Scientist: The target is a bacterial antibiotic biosynthesis monooxygenase, and the binder is a nanobody, numbered sequentially along its chain.

Target: MLDDSTIVVIRYTALPDRVEEATAALAELIAIVVREEEDCIGITMHAALDDPAQILLWEEWTSREAYQGPHMQTPHLRAFIDRAAERFAGPPEITFWARTAEAMPE

Starting design: QVQLQESGGGLVQAGGSLRLSCATSTHITNINVMAWFRQAPGKEREFVAVLLNGYDLTDYANSVKNRFTISRDNAKNTVYLQMNSLKPEDTAVYYCAATEYWYLASEAEKYDNWGQGTQVTVSS

Computed backbone of the complex, before any changes:
């Protein structure tokens, strides 16, 4: 059981005329993160049904500290951030959660 | 236009600590980048520290690295500068600044909102 894992919920707002470009850049980034960072358990990317410029990432990490420390130092994240203003309206909203329950069909 | 208000300056002996505060007139989450600069008498304003909201990435001038820490408290709409191991050369007026750009910018001309400054004096 992953009782100690941390859920990181991230919301981006793409620039209205750059939604496809922003989505592609995020998709590329998360593939690298999952491939190269052992502390990333998985990432799901979503677009808001009523506004595709609103993008939500649901991420599972071994700890909050792994996300806020080593992850923030990676060259792939830094390269993404260096060009993010070209595609996004501002920095993302990032929040941290603990999984306290789950219910699955049998 | 955001209004910025610094506080926490004062007189301190070398080796001591101070925490500066910068209160904002708007929710701090609506401000992309906040920074601290300082200006000693007869010198140009110099970069001290910067924080990029969201990621909470930070950068520091080499002269203050590992001694100063920039942080924020969203509930209080406040950015802080914790200054440890203070030296006489840290004596300056410290300014809080904000910009709508979201680079980790160390250039003062990138900042379009400034506080009035708070004096920090470090005695030997």
């Amino acid at each position: 059981m992953l009782d100690d894992s941390t859920i990181v919920v991230i919301r981006y707002t793409a620039l209205p005329d750059r939604v496809e470009e922003a989505t592609a850049a995020l998709a590329e980034l998360i593939a690298i993160v999952v491939r190269e960072e052992e502390d990333c358990i998985g990432i799901t990317m979503h677009a808001a049904l009523d506004d595709p410029a609103q993008i939500l990432l649901w991420e599972e990490w071994t700890s909050r500290e792994a996300y806020q420390g080593p992850h923030m130092q990676t060259p792939h994240l830094r390269a993404f951030i260096d060009r993010a203003a070209e595609r996004f309206a501002g920095p993302p909203e990032i929040t941290f959660w603990a999984r306290t329950a789950e219910a699955m069909p049998e | 236009q955001v209004q910025l208000q610094e506080s926490g300056g004062g007189l301190v002996q070398a080796g001591g600590s101070l925490r500066l505060s910068c209160a904002t007139s708007t929710h701090i989450t609506n401000i992309n980048v906040m920074a601290w600069f300082r200006q000693a008498p007869g010198k140009e304003r110099e970069f001290v520290a910067v924080l990029l909201n969201g990621y909470d990435l930070t950068d520091y001038a080499n002269s203050v690295k590992n001694r100063f820490t920039i942080s924020r408290d969203n509930a209080k709409n406040t950015v802080y500068l914790q200054m440890n191991s203070l030296k006489p050369e840290d004596t300056a007026v410290y300014y809080c600044a904000a910009t709508e750009y979201w680079y980790l910018a160390s250039e003062a001309e990138k900042y379009d909102n400034w506080g009035q400054g708070t004096q920090v004096t470090v005695s030997s």

How does it sit?

Colleague: In CDR2, Y55 hydrogen-bonds to the target's Y12 and packs against M72, I81 and P92, while L57 lies against the target's helical M72 and R78. CDR3's W102 covers target residues A84, A85, F88, G90 and P91, and CDR1's N32 also meets P91. All structures and outcomes here are computed predictions, not measurements.

Scientist: The first step makes N32R, L52Y, G54S and Y103G in the binder. N32 rests on the target's P91, L52 grazes I81 and P91, G54 skims P91, P92 and I94, and Y103 has no stable contact. What happens?

Colleague: It underperforms the start in silico by a wide margin, with no reliable pose, so the start remains the current lead. Three larger side chains near P91 may crowd the target's loop.

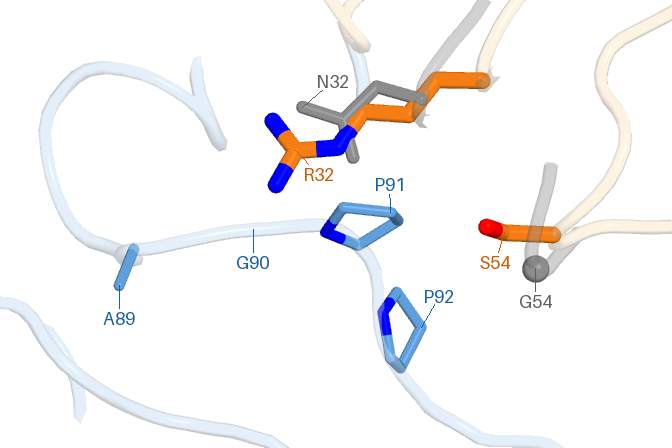
N32R and G54S near target residues G90, P91 and P92, with old side chains gray, new ones orange and the target blue. Each close-up shows one of several predicted models, with close polar atoms joined by dashes; the discussion ignores those that don't recur across predictions.

Scientist: What about G54E, L57V, W102F and Y103T? G54 skims the target's P91 region, L57 touches M72 and R78, W102 spans the patch from A84 to P91, and Y103 has no regular partner.

Colleague: This underperforms badly in silico and is dropped. Its placement is uncertain. Shrinking two contact residues plausibly sacrifices nonpolar packing, though the other replacements could contribute.

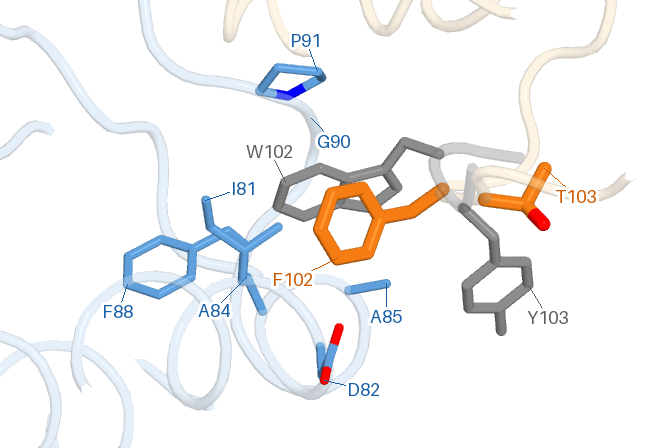
W102F and Y103T, overlaid on the earlier pose, near target residues A84, A85, F88 and P91.

Scientist: Next come Y55W and A105V. Y55 bonds to the target's Y12 and touches M72, I81 and P92; A105 has no lasting contact.

Colleague: The pair outperforms the start in silico and becomes the current lead. W55 keeps those contacts and adds packing against the target's Y12 and I94. Its larger ring probably fills this nonpolar space better. V105 still has no steady partner, but its effect isn't separated.

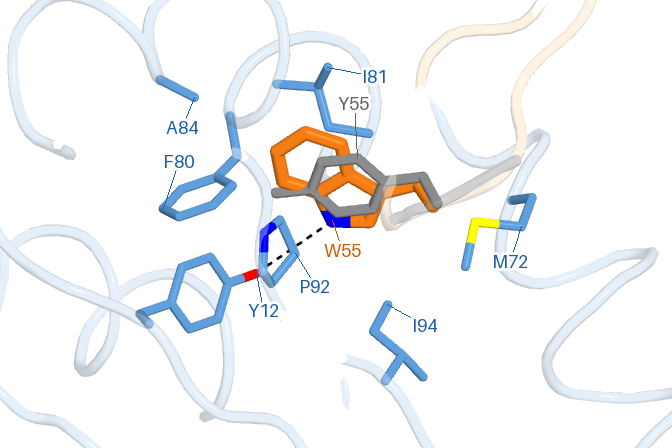
Y55W among target residues Y12, M72, I81, P92 and I94.

Scientist: And L57F with Y101L? L57 now touches the target's M72, R78 and I81, while Y101 makes no consistent contact.

Colleague: In silico, this outperforms the current lead, and both are kept. F57 packs against the target's R78 and I81; L101 finds no partner. The binder's D59 gains a salt bridge to R78, Y103 reaches A85, and W55 trades M72 for A84, while N32 loses P91. The phenyl ring may settle the binder more favorably against the helix.

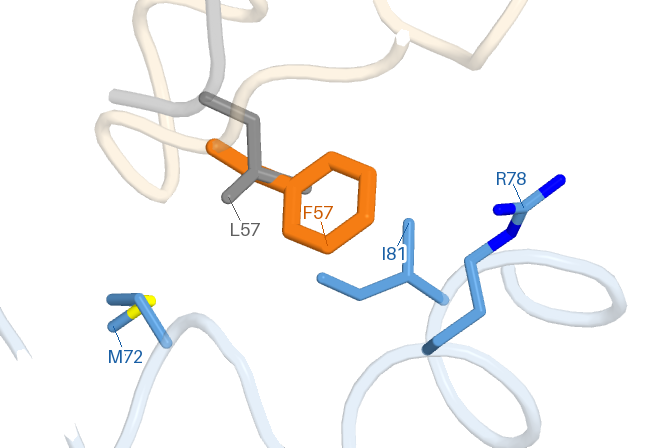
L57F beside target residues M72, R78 and I81.

Scientist: Suppose we take W55F and W102T. W55 bonds to the target's Y12 and contacts I81, A84 and P92; W102 covers A84, A85 and F88 through P91.

Colleague: That underperforms heavily in silico, without a dependable pose, and neither is kept. Phenylalanine has no side-chain hydrogen-bond donor, and threonine offers far less surface than tryptophan. Either loss could matter.

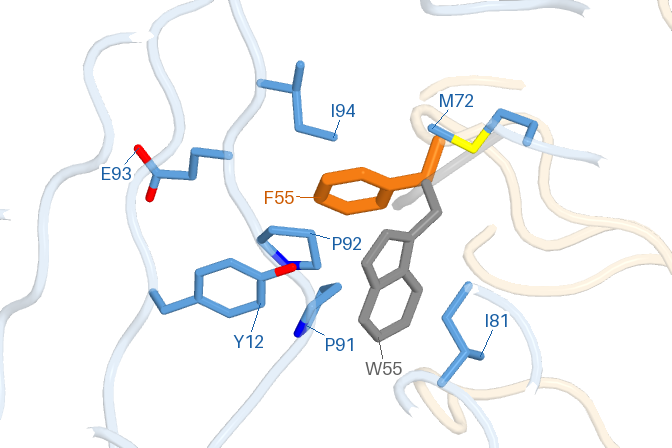
W55F, overlaid on the earlier pose, near target residues Y12, I81 and P92.

Scientist: How about G54Y and W55V? G54 only brushes the target's P91, P92 and I94, next to W55 on Y12, I81, A84 and P92.

Colleague: The variant greatly underperforms in silico and is discarded. Y54 packs against the target's P91 and P92, V55 against M72 and I94, and F57 gains M72. But position 55 loses its earlier partners, including the Y12 hydrogen bond, and the new contacts apparently don't compensate.

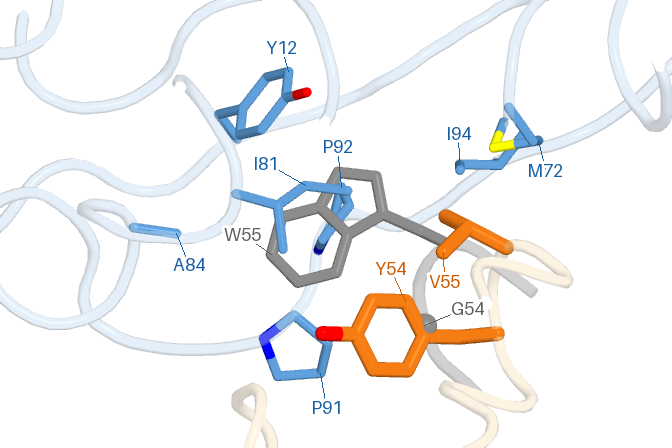
W55V and G54Y near target residues Y12, M72, P91, P92 and I94.

Scientist: Then W55E and F57E, replacing the ring on the target's Y12, I81, A84 and P92, and the ring on R78 and I81?

Colleague: They underperform sharply in silico, leaving the current lead in place. No convincing pose emerges. Glutamate could in principle pair with the target's R78, but burying two charges against largely nonpolar surface is probably costly.

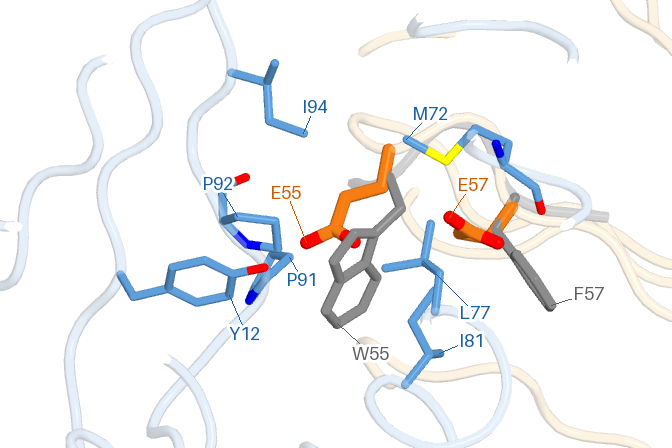
W55E and F57E, overlaid on the earlier pose, near target residues Y12, M72, I81 and P92.

Scientist: This step combines L52V, F57R, Y103F and L104E. L52 grazes the target's I81, F57 lies on R78 and I81, Y103 meets A85, and L104 brushes R78 and D82.

Colleague: It underperforms by a long way in silico and is set aside. The pose is unresolved, but charge repulsion is a candidate: R57 would be near the target's R78, and E104 near D82.

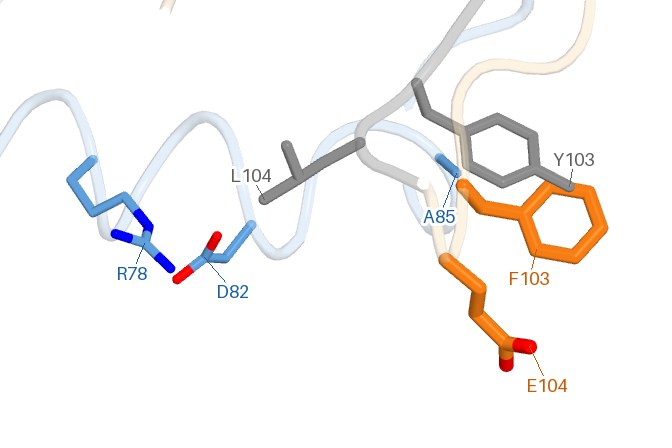
Y103F and L104E, overlaid on the earlier pose, near target residues R78, D82 and A85.

Scientist: What of I28L, V33A, N53T and D56G? Only D56 touches the target, lightly, at Q68 and M72.

Colleague: Together they outperform the current lead in silico, and all carry forward. G56 just grazes the target's M72, and the other three make no stable contact. However, F57 adds M72 and L77, and the binder's T58 hydrogen-bonds to Q73. Glycine's flexibility may let CDR2 sit closer, though no replacement is isolated.

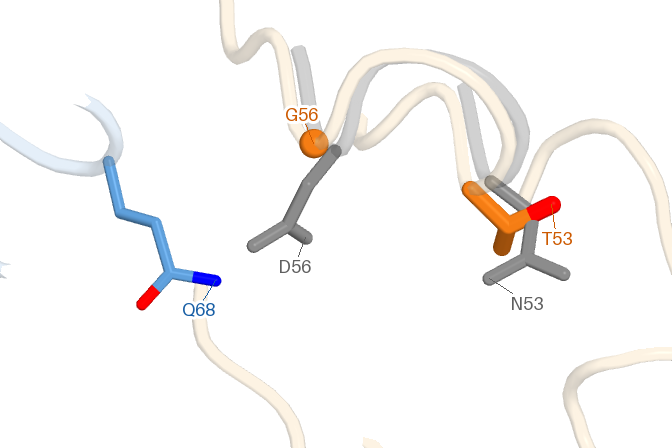
D56G and N53T with the target's Q68.

Scientist: And N30S with T99S, where neither old residue keeps contact with the target?

Colleague: The result underperforms in silico, so both are dropped. Neither serine gains a contact, and the interface doesn't explain the decline.

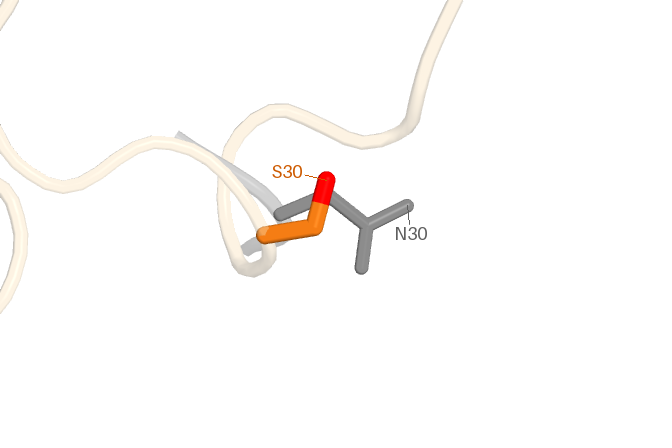
N30S, with no target residue close enough to draw.

Scientist: Now A33V, W55Y, G56D and F57L restore starting residues. A33 has no steady partner, W55 holds the target's Y12, I81, A84 and P92, G56 grazes M72, and F57 covers M72, L77, R78 and I81.

Colleague: In silico the combination underperforms severely, and the current lead stands. It has no trustworthy pose. Smaller side chains at 55 and 57 may cost packing, but the start has a pose with these same residues, so the surrounding sequence probably matters too.

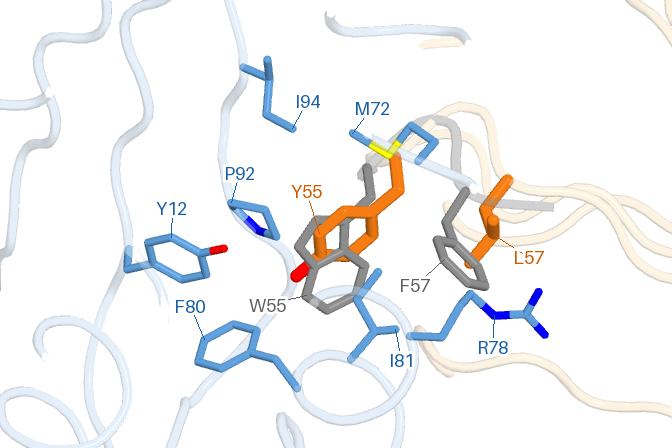
W55Y and F57L near target residues Y12, M72, R78, I81 and P92.

Scientist: Consider L52S, F57I, D59N and Y103F. L52 brushes the target's I81, F57 covers M72, L77, R78 and I81, D59 pairs with R78, and Y103 touches A85.

Colleague: This set underperforms drastically in silico and isn't retained. With no settled pose, I can only infer that losing both the ring and the negative charge beside the target's R78 hurts.

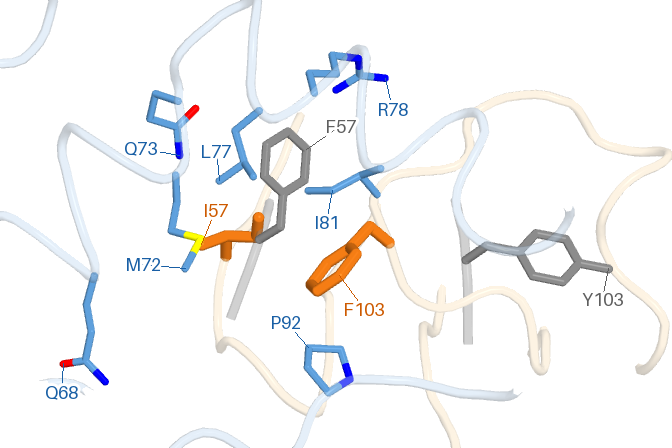
F57I and Y103F with target residues M72, L77, R78 and I81.

Scientist: What follows from T58L, D59P, W102I and L104I? T58 bonds to the target's Q73, D59 pairs with R78, W102 covers the A84 to P91 patch, and L104 now packs against R78 and I81.

Colleague: The design underperforms by a large margin in silico and is rejected. It can't be placed reliably. The replacements remove two polar side chains and a broad ring, and proline may distort the backbone.

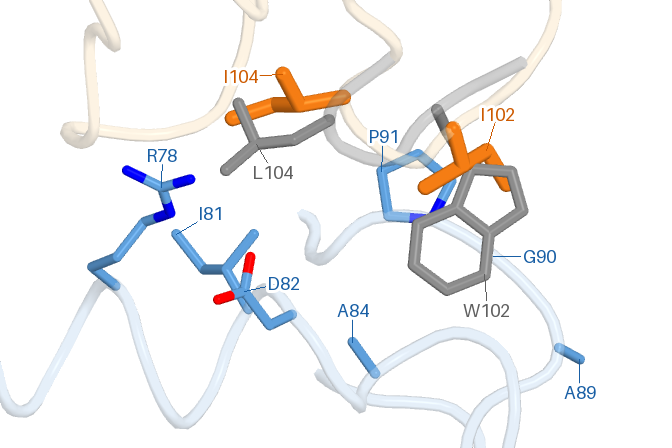
W102I and L104I, overlaid on the earlier pose, near target residues R78, I81, A84 and P91.

Scientist: Take F57Y and A108P. F57 touches the target's M72, L77, R78 and I81; A108 has no persistent contact.

Colleague: This outperforms the current lead in silico and takes its place. Y57 retains the target's M72, R78 and I81 but not L77, and T58 loses its bond to Q73, so contacts don't explain the gain. The hydroxyl may suit a partly exposed site, or P108, still without a partner, may stiffen CDR3.

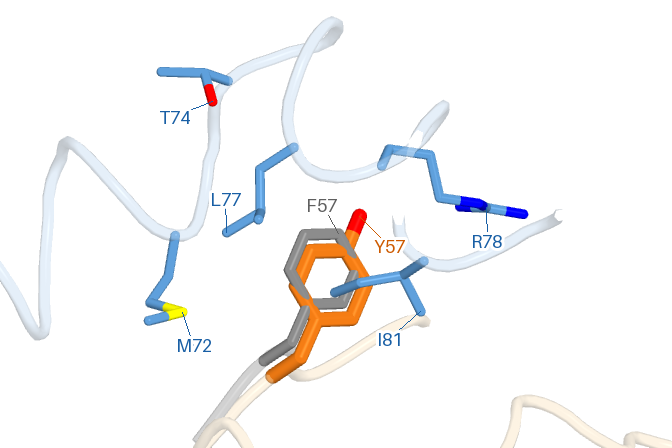
F57Y beside target residues M72, L77, R78 and I81.

Scientist: And Y57F with S106T? Y57 rests on the target's M72, R78 and I81, while S106 has no steady contact.

Colleague: It underperforms in silico, so Y57 and S106 stay. F57 touches the same residues and T106 none consistently. T58 regains the target's Q73, while L104 loses I81. This hints that tyrosine is preferable, although T106 could be responsible.

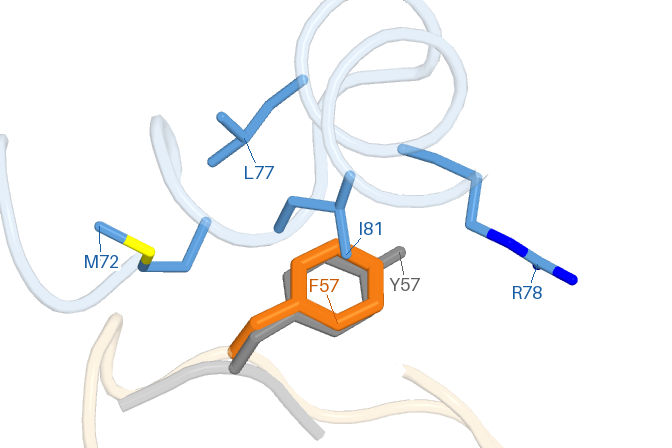
Y57F beside target residues M72, R78 and I81.

Scientist: What about G54Q and W102H? G54 skims the target's P91, P92 and I94, and W102 covers A84, A85 and F88 through P91.

Colleague: Both are discarded, as the pair strongly underperforms in silico. No credible pose appears. Histidine is smaller and more polar than tryptophan, probably a poor match for that patch, and glutamine may crowd the target's prolines.

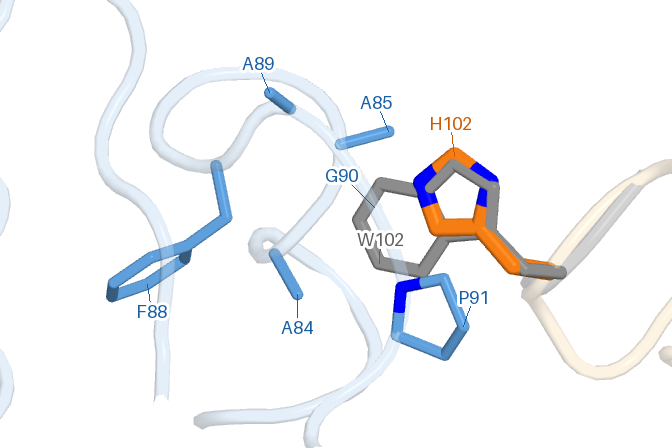
W102H, overlaid on the earlier pose, near target residues A84, A85, F88 and P91.

Scientist: Which design is best overall?

Colleague: The one carrying I28L, V33A, N53T, Y55W, D56G, L57Y, Y101L, A105V and A108P. It far outperforms the start in silico, with a confidently predicted interface.

Final design: QVQLQESGGGLVQAGGSLRLSCATSTHLTNINAMAWFRQAPGKEREFVAVLLTGWGYTDYANSVKNRFTISRDNAKNTVYLQMNSLKPEDTAVYYCAATELWYLVSEPEKYDNWGQGTQVTVSS

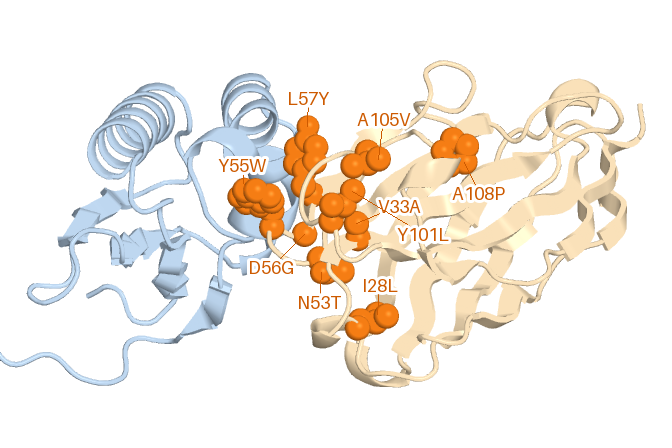
The final complex, with the target pale blue, the binder pale orange and side chains differing from the start as orange spheres.

Scientist: So what does this target want from a binder?

Colleague: The predictions favor large aromatic side chains on its mostly nonpolar surface. In the binder, that means W55 hydrogen-bonding to the target's Y12 and packing against I81, A84 and P92; W102 covering A84, A85 and the F88 to P91 loop; and a ring at 57, possibly best as tyrosine, against M72, R78 and I81. Around them, the binder's acidic D59 pairs with R78, nonpolar L104 meets R78 and I81, and Y103 rests on A85.

They disfavor shrinking those three main rings, putting charges at 55 or 57, or enlarging G54. Because replacements always come in groups, these are patterns rather than proven individual effects.